# Nanobody mutations at the surface of a Pseudonocardia DUF2795 protein

The nanobody covers a patch of helices and adjoining loops on a DUF2795 domain-containing protein from Pseudonocardia. This surface combines a tryptophan, an isoleucine and several alanines with a tyrosine and residues of both charges. All structures and binding effects described here come from computational prediction, so they are plausible estimates rather than measurements.

Target sequence: MPEPSEGGRARRSVDRAPRSLHERLVDVLCDVRYPAERWEIIAGAAARGADRVTAYRLARLPYRTYPDLDAVLAGVFAAQPAMPTMPTMPTMPRPGRAGS

Starting nanobody: QVQLQESGGGLVQAGGSLRLSCAASGYTVSTGDTGWYRQAPGKEREFVAAIDDDGGTDYADSVKGRFTISRDNAKNTVYLQMNSLKPEDTAVYYCAAILFRSGRLRLYWGQGTQVTVSS

Structure prediction before any mutation:
């Protein structure tokens, strides 16, 4: 009898094309419960092992309450996407001091 | 090796106060993100408060105005001052840290400390 297909859909989503930032964000944030504060979003991504680029982009989220995933994605893609060539610091990149 | 050691839990009357401590090792609290979660019996773990490396703070709505997160960099310790405690605050409180390690974002947990608020 074949095993149940618990392999999860996302792991088999593409024929080895690199996953977009959008796809990686959806994957690492799938267990977040909303509404969520910025820290809860980053913690949810950490529980799923977000990579360096994804972690950096999430760290740039403004400090606010997010009502759903769409709001988080909007916040990520509204922030500057440039990835600096930084030293390997163990801490997460910090957001700017932007007001609203 | 990242380790988080909570202390300061106990039994307290409603309206009372407690201060929880999270002694951290394996990272510096002034350069990392540290926070508190809690888990009441039969419920899922929920966010309480966090302080990031530049001192920015987040709080769950249910604790705003009653709880304050802070840190003492010399002791590498994060505190949760809990005032005006209610029976609904009864839970195991966990310290948590978010750090980038080994090519990915990692979430570390302490062992937890019991807080019981009697009605």
């Amino acid at each position: 009898m074949p095993e149940p297909s618990e392999g999860g859909r996302a792991r088999r989503s593409v024929d080895r094309a690199p996953r977009s930032l959008h796809e990686r964000l959806v994957d690492v944030l799938c267990d977040v419960r909303y509404p969520a504060e910025r820290w809860e979003i980053i913690a949810g991504a950490a529980a799923r092992g977000a990579d360096r680029v994804t972690a950096y982009r999430l760290a740039r989220l403004p400090y606010r309450t997010y009502p759903d995933l769409d709001a988080v994605l909007a916040g990520v893609f509204a922030a500057q996407p440039a990835m600096p060539t930084m030293p390997t610091m163990p801490t997460m990149p910090r957001p700017g001091r932007a007001g609203s | 090796q990242v380790q988080l050691q909570e202390s300061g839990g106990g039994l307290v009357q409603a309206g009372g106060s407690l201060r929880l401590s999270c002694a951290a090792s394996g990272y510096t609290v002034s350069t990392g993100d540290t926070g508190w979660y809690r888990q009441a019996p039969g419920k899922e773990r929920e966010f309480v408060a966090a302080i990031d490396d530049d001192g920015g703070t987040d709080y769950a709505d249910s604790v705003k105005g009653r709880f304050t997160i802070s840190r003492d960099n010399a002791k590498n310790t994060v505190y949760l001052q809990m005032n005006s405690l209610k029976p609904e605050d009864t839970a195991v409180y966990y310290c948590a840290a978010i750090l980038f390690r080994s090519g990915r974002l990692r979430l570390y947990w302490g062992q937890g400390t019991q807080v019981t608020v009697s009605s």

Numbering runs sequentially along each chain, without an antibody scheme. Each mutant is made from and compared with the current lead, initially the starting nanobody.

## 1. Ala50 to Met

Binder Ala50, in CDR2, rests against target Trp39. With Met here, the nanobody is predicted to bind far worse. No reliable binding arrangement emerges, possibly because the space beside the tryptophan ring admits a methyl group but not a long side chain.

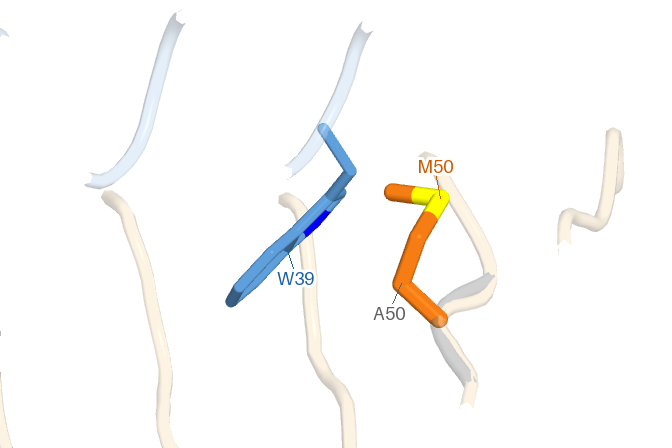
Binder Ala50 to Met, overlaid on the earlier pose beside target Trp39, with the old side chain gray, the new one orange and target residues blue. Each close-up shows one of several predicted models, with close polar atoms joined by dashes; the text follows the consensus of the predictions, so the two can differ.

## 2. Thr34 to Arg and Arg104 to Lys

Thr34 in CDR1 grazes target Trp39, while Arg104 in CDR3 lies against target Gly49. The calculation disfavors the double mutant. Arg34 finds no stable partner, and Lys104 only brushes target Gly49 and Ala50. The binder shifts, gaining a salt bridge to target Arg38 but losing those to target Arg33, Arg94 and Arg97. Either mutation could be responsible.

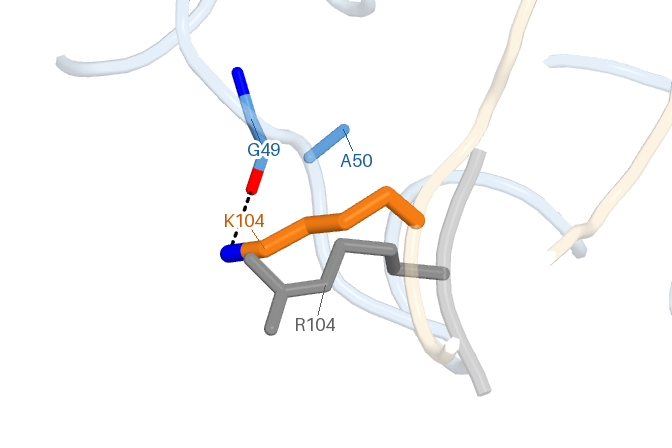
Binder Arg104 to Lys near target Gly49 and Ala50.

## 3. Asp33 to Val

Binder Asp33, in CDR1, makes marginal contact with target Trp39 and Met92. The Val mutant is predicted to bind worse. Valine does pack against Trp39, but the CDR2 salt bridges to target Arg94 and Arg97 disappear. Its branched shape may fit awkwardly enough to offset the added hydrophobic contact.

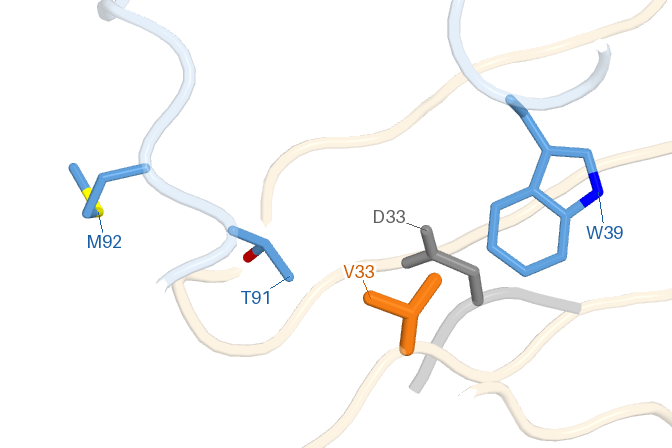
Binder Asp33 to Val with target Trp39, Thr91 and Met92.

## 4. Ala96 to Trp

Ala96, at the start of CDR3, lightly touches target Trp39. Trp at this position is strongly disfavored by the calculation. The nanobody adopts a different pose in which the new ring has no lasting target contact, suggesting that the original arrangement lacks room for it.

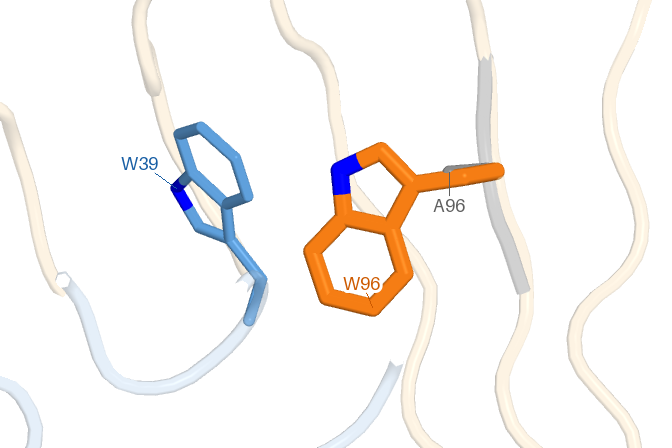
Binder Ala96 to Trp near target Trp39, with the earlier binder overlaid on the new pose.

## 5. Phe100 to Tyr

Phe100 in CDR3 leans on target Arg52. Adding a hydroxyl to make Tyr gives worse predicted binding. Tyr100 contacts target Asp51, Arg52 and Ala55 and hydrogen bonds to the Arg52 backbone, but the pose shifts and contacts with target Ala46, Met92 and Arg94 are lost. The local gain probably costs more elsewhere.

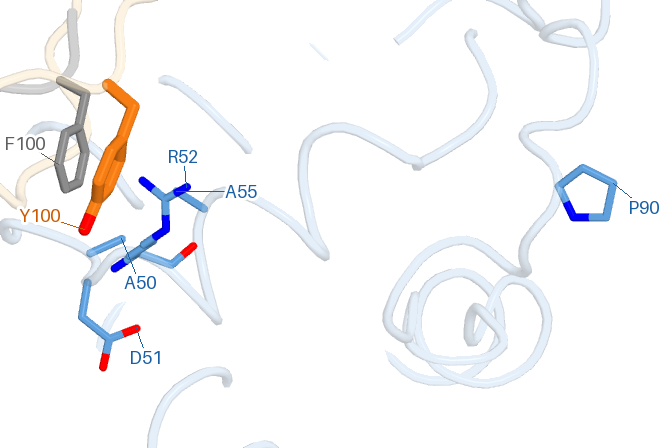
Binder Phe100 to Tyr beside target Asp51, Arg52 and Ala55.

## 6. Asp58 to Ile

Asp58 in CDR2 hydrogen bonds to the backbone of target Trp39 and sits against the similarly charged target Glu37. The Ile mutant is predicted to bind much worse and cannot be placed with confidence. Isoleucine removes the charge repulsion, but its side chain cannot accept a hydrogen bond, which appears to matter more.

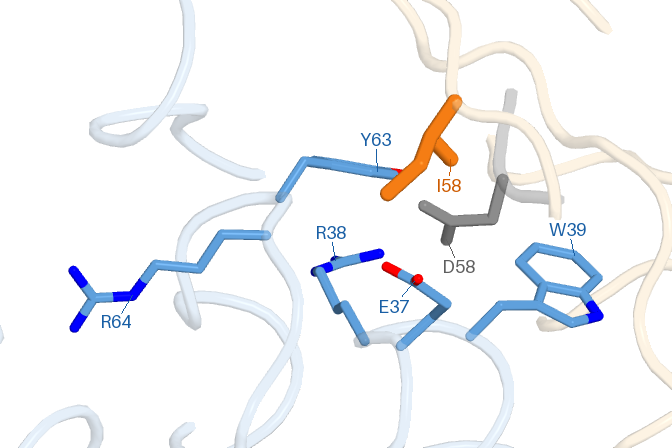
Binder Asp58 to Ile with target Glu37, Arg38, Trp39 and Tyr63.

## 7. Leu105 to Lys

Leu105 in CDR3 nestles among target Ala46, Ala50, Ala55 and Met92, and its backbone hydrogen bonds to that of target Ala50. The calculation heavily disfavors Lys, yielding no dependable pose. Burying a charge in this nonpolar patch is the likely penalty.

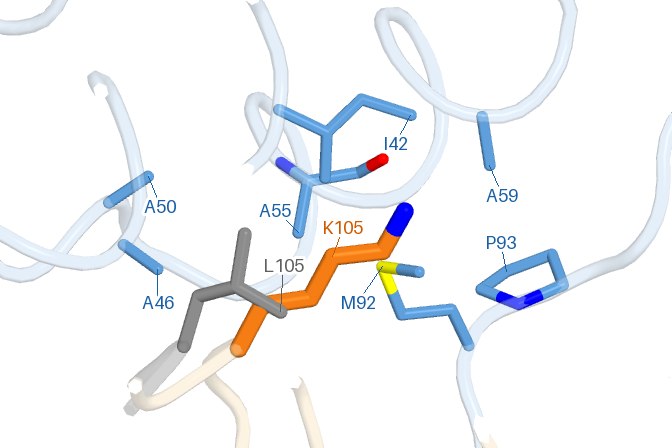
Binder Leu105 to Lys, overlaid on the earlier pose among target Ala46, Ala50, Ala55 and Met92.

## 8. Ile98 to Phe and Gly103 to Ala

Within CDR3, Ile98 contacts target Trp39, Ile42 and Ala43, and Gly103 skims target Asp51 and Arg52. This mutant is predicted to bind worse. Phe98 keeps Trp39 and Ile42 but loses Ala43, and Ala103 has no consistent contact. The pose moves, separating framework Phe47 from target Trp39 and Glu40. Added bulk at either position could explain the movement.

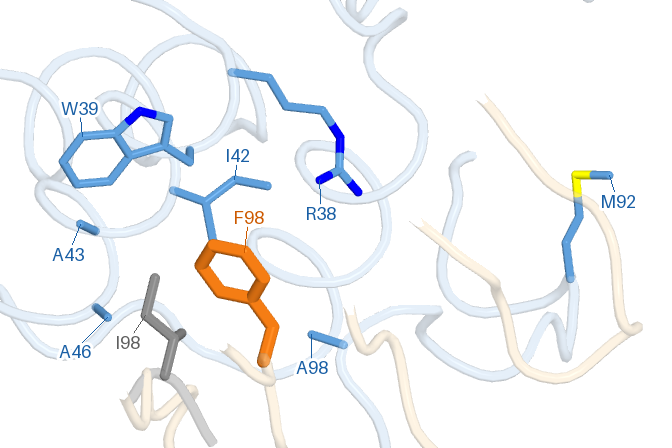
Binder Ile98 to Phe beside target Trp39, Ile42 and Ala43.

## 9. Asp54 to Trp

Asp54 in CDR2 forms a salt bridge with target Arg97. Predicted binding is far worse with Trp, and the binder's placement becomes uncertain. A large aromatic ring may suit this polar loop poorly, although the contacts do not establish the cause.

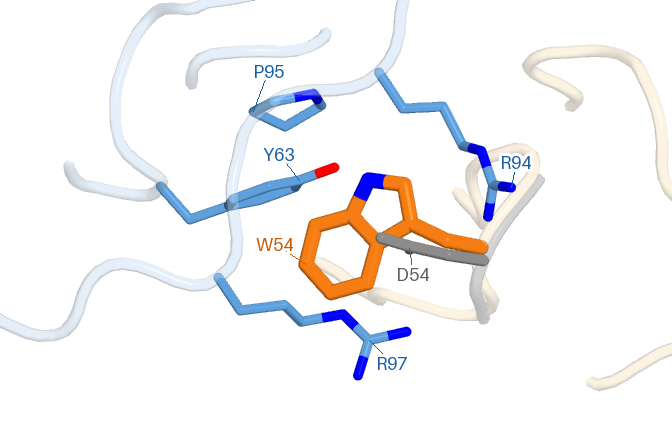
Binder Asp54 to Trp, overlaid on the earlier pose near target Tyr63, Arg94 and Arg97.

## 10. Asp58 to Glu

Glu lengthens binder Asp58, which holds the target Trp39 backbone next to Glu37, by one methylene group. The calculation favors this mutant, and it becomes the current lead. Glu58 hydrogen bonds to the backbones of target Arg38 and Trp39, forms a salt bridge with Arg38, and packs against Trp39 and Tyr63. The longer reach seems to position the carboxylate better, even though Glu37 remains close.

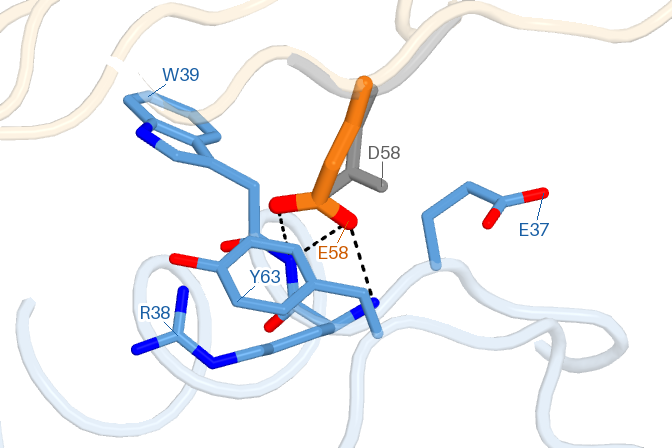
Binder Asp58 to Glu with target Glu37, Arg38, Trp39 and Tyr63.

## 11. Leu99 to Trp

Leu99 in CDR3 has no persistent contact with the target. The Trp mutant is predicted to bind far worse. Trp99 also lacks a partner, yet the binder shifts and loses framework contacts with target Arg33 and Glu37. The effect is presumably indirect, perhaps through the shape of CDR3.

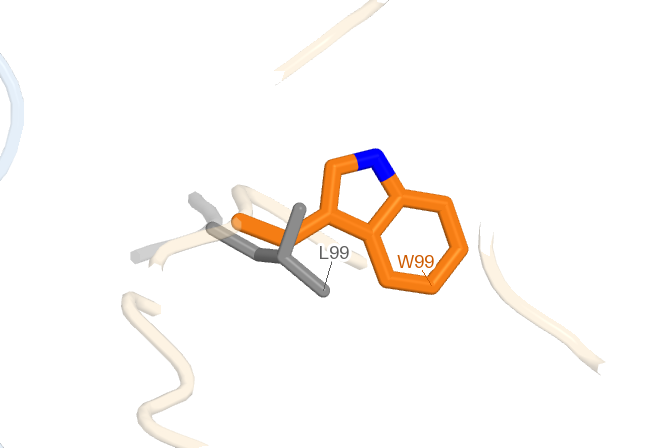
Binder Leu99 to Trp, with the earlier binder overlaid on the new pose.

## 12. Asp33 to Ala

In the current lead, binder Asp33 only grazes target Trp39. The Ala mutant is predicted to bind better and is carried forward with Glu58. Ala33 packs against target Trp39 and Met92, and in the shifted pose framework Tyr37 hydrogen bonds to Trp39. Since Val was disfavored here, small size probably matters alongside removal of the charge.

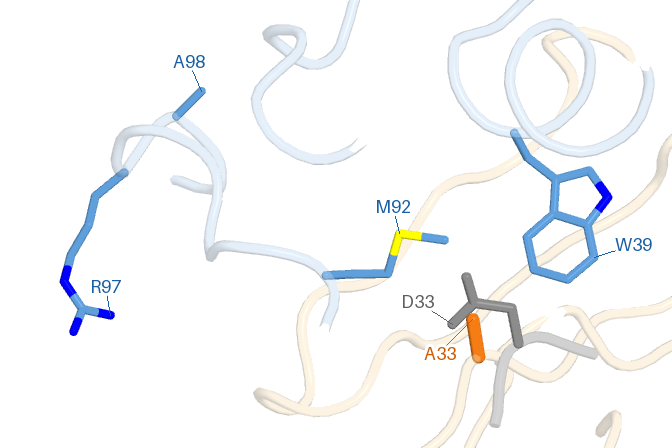
Binder Asp33 to Ala beside target Trp39 and Met92.

## 13. Leu105 to Met

Binder Leu105 now covers target Ala46, Ala50 and Ala55. Met is disfavored by the calculation. It retains those contacts and the backbone hydrogen bond and also reaches target Ile42, while binder Asp54 loses a salt bridge to target Arg94. The local contacts do not explain the result, though methionine's greater flexibility may carry a cost.

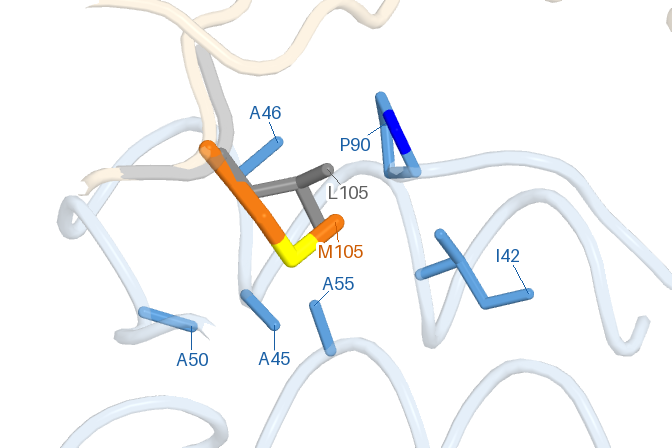
Binder Leu105 to Met among target Ile42, Ala46, Ala50 and Ala55.

## 14. Ala33 to Ser and Asp54 to Glu

Binder Ala33 touches target Trp39 and Met92, while Asp54 now pairs with target Arg94. The double mutant is favored by the calculation and becomes the current lead. Ser33 hydrogen bonds to Trp39 as binder Tyr37 gives up its own bond, and Glu54 has no stable target contact. Binder Leu107 gains packing against target Ala46 and Ala47. The serine bond may contribute, but neither mutation is tested alone.

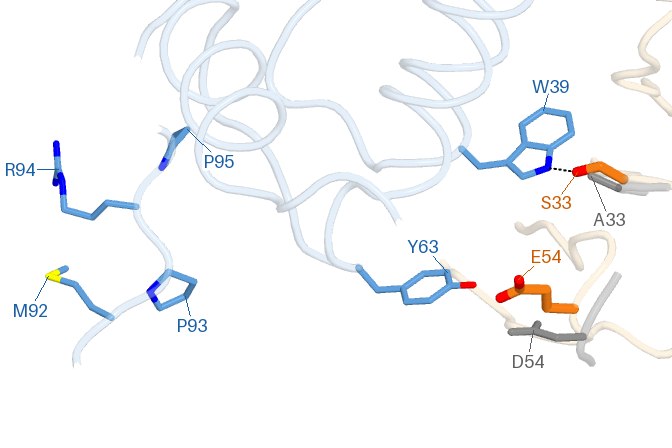
Binder Ala33 to Ser and Asp54 to Glu with target Trp39, Tyr63, Met92 and Arg94.

## 15. Gly35 to Val and Gly103 to Arg

Gly35 in CDR1 lies just within reach of target Trp39, and Gly103 in CDR3 brushes target Ala50, Asp51 and Arg52. Together, the mutations make predicted binding far worse. Val35 presses against Trp39, while Arg103 makes only glancing contacts. The pose shifts, breaking the Ser33 hydrogen bond and a salt bridge between binder Asp52 and target Arg38. Crowding at Trp39 or reduced loop flexibility could be responsible.

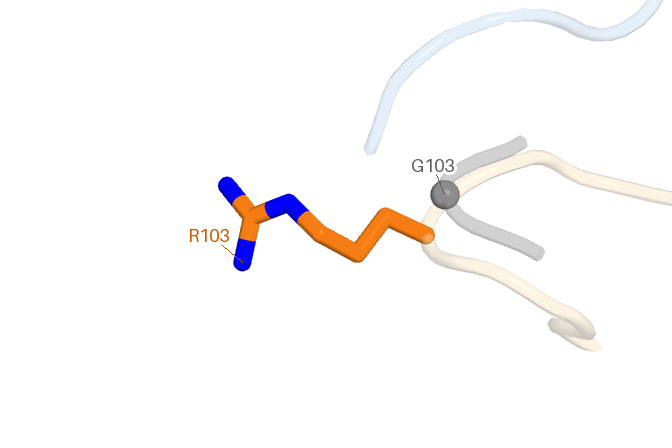
Binder Gly103 to Arg, with the earlier binder overlaid on the new pose.

## 16. Ser33 to Phe and Glu54 to Tyr

Binder Ser33 hydrogen bonds to target Trp39, whereas Glu54 has no regular partner. The calculation strongly disfavors this pair of mutations. Phe33 contacts target Trp39 and Ile42 but cannot make serine's bond, and Tyr54 remains unengaged. The result fits a preference for small residues at 33 and against aromatics at 54, without separating the two.

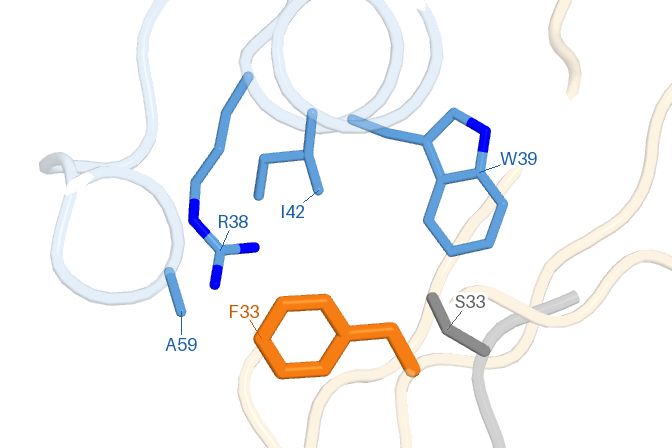
Binder Ser33 to Phe near target Arg38, Trp39 and Ile42.

## The final design and what the target favors

Mutant 14 is the best design overall. It differs from the start by Asp33 to Ser, Asp54 to Glu and Asp58 to Glu, and is predicted to bind far better, with a confidently modelled interface.

Final nanobody: QVQLQESGGGLVQAGGSLRLSCAASGYTVSTGSTGWYRQAPGKEREFVAAIDDEGGTEYADSVKGRFTISRDNAKNTVYLQMNSLKPEDTAVYYCAAILFRSGRLRLYWGQGTQVTVSS

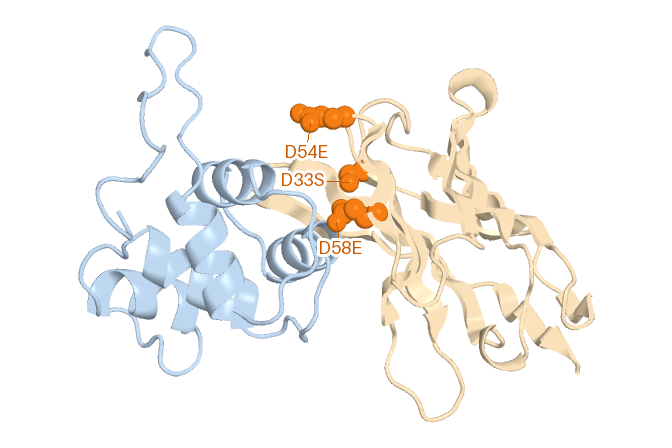
The final complex, with the target pale blue, the binder pale orange and side chains that differ from the start as orange spheres.

The predictions favor a binder that surrounds target Trp39 without crowding it. Binder Tyr37, Phe47 and Ile98 supply aromatic and aliphatic packing, while Ala50 and a small, uncharged residue at 33 appear to leave room for the ring. Position 58 does best with glutamate, which reaches the backbone of target Arg38 and Trp39. Binder Asp52 adds polar contacts with target Arg38 and Tyr63, and binder Glu44 pairs with target Arg33. Over the target's alanine-rich patch, leucine is preferred at binder position 105, supported by Leu107, with Phe100 against target Arg52.

The calculations argue against bulky replacements at binder positions 50, 54, 96 and 99, a nonpolar residue at 58, and a charge at 105. They also caution against counting extra contacts as progress: Val33, Tyr100 and Met105 each gain local packing, yet each is predicted to bind worse.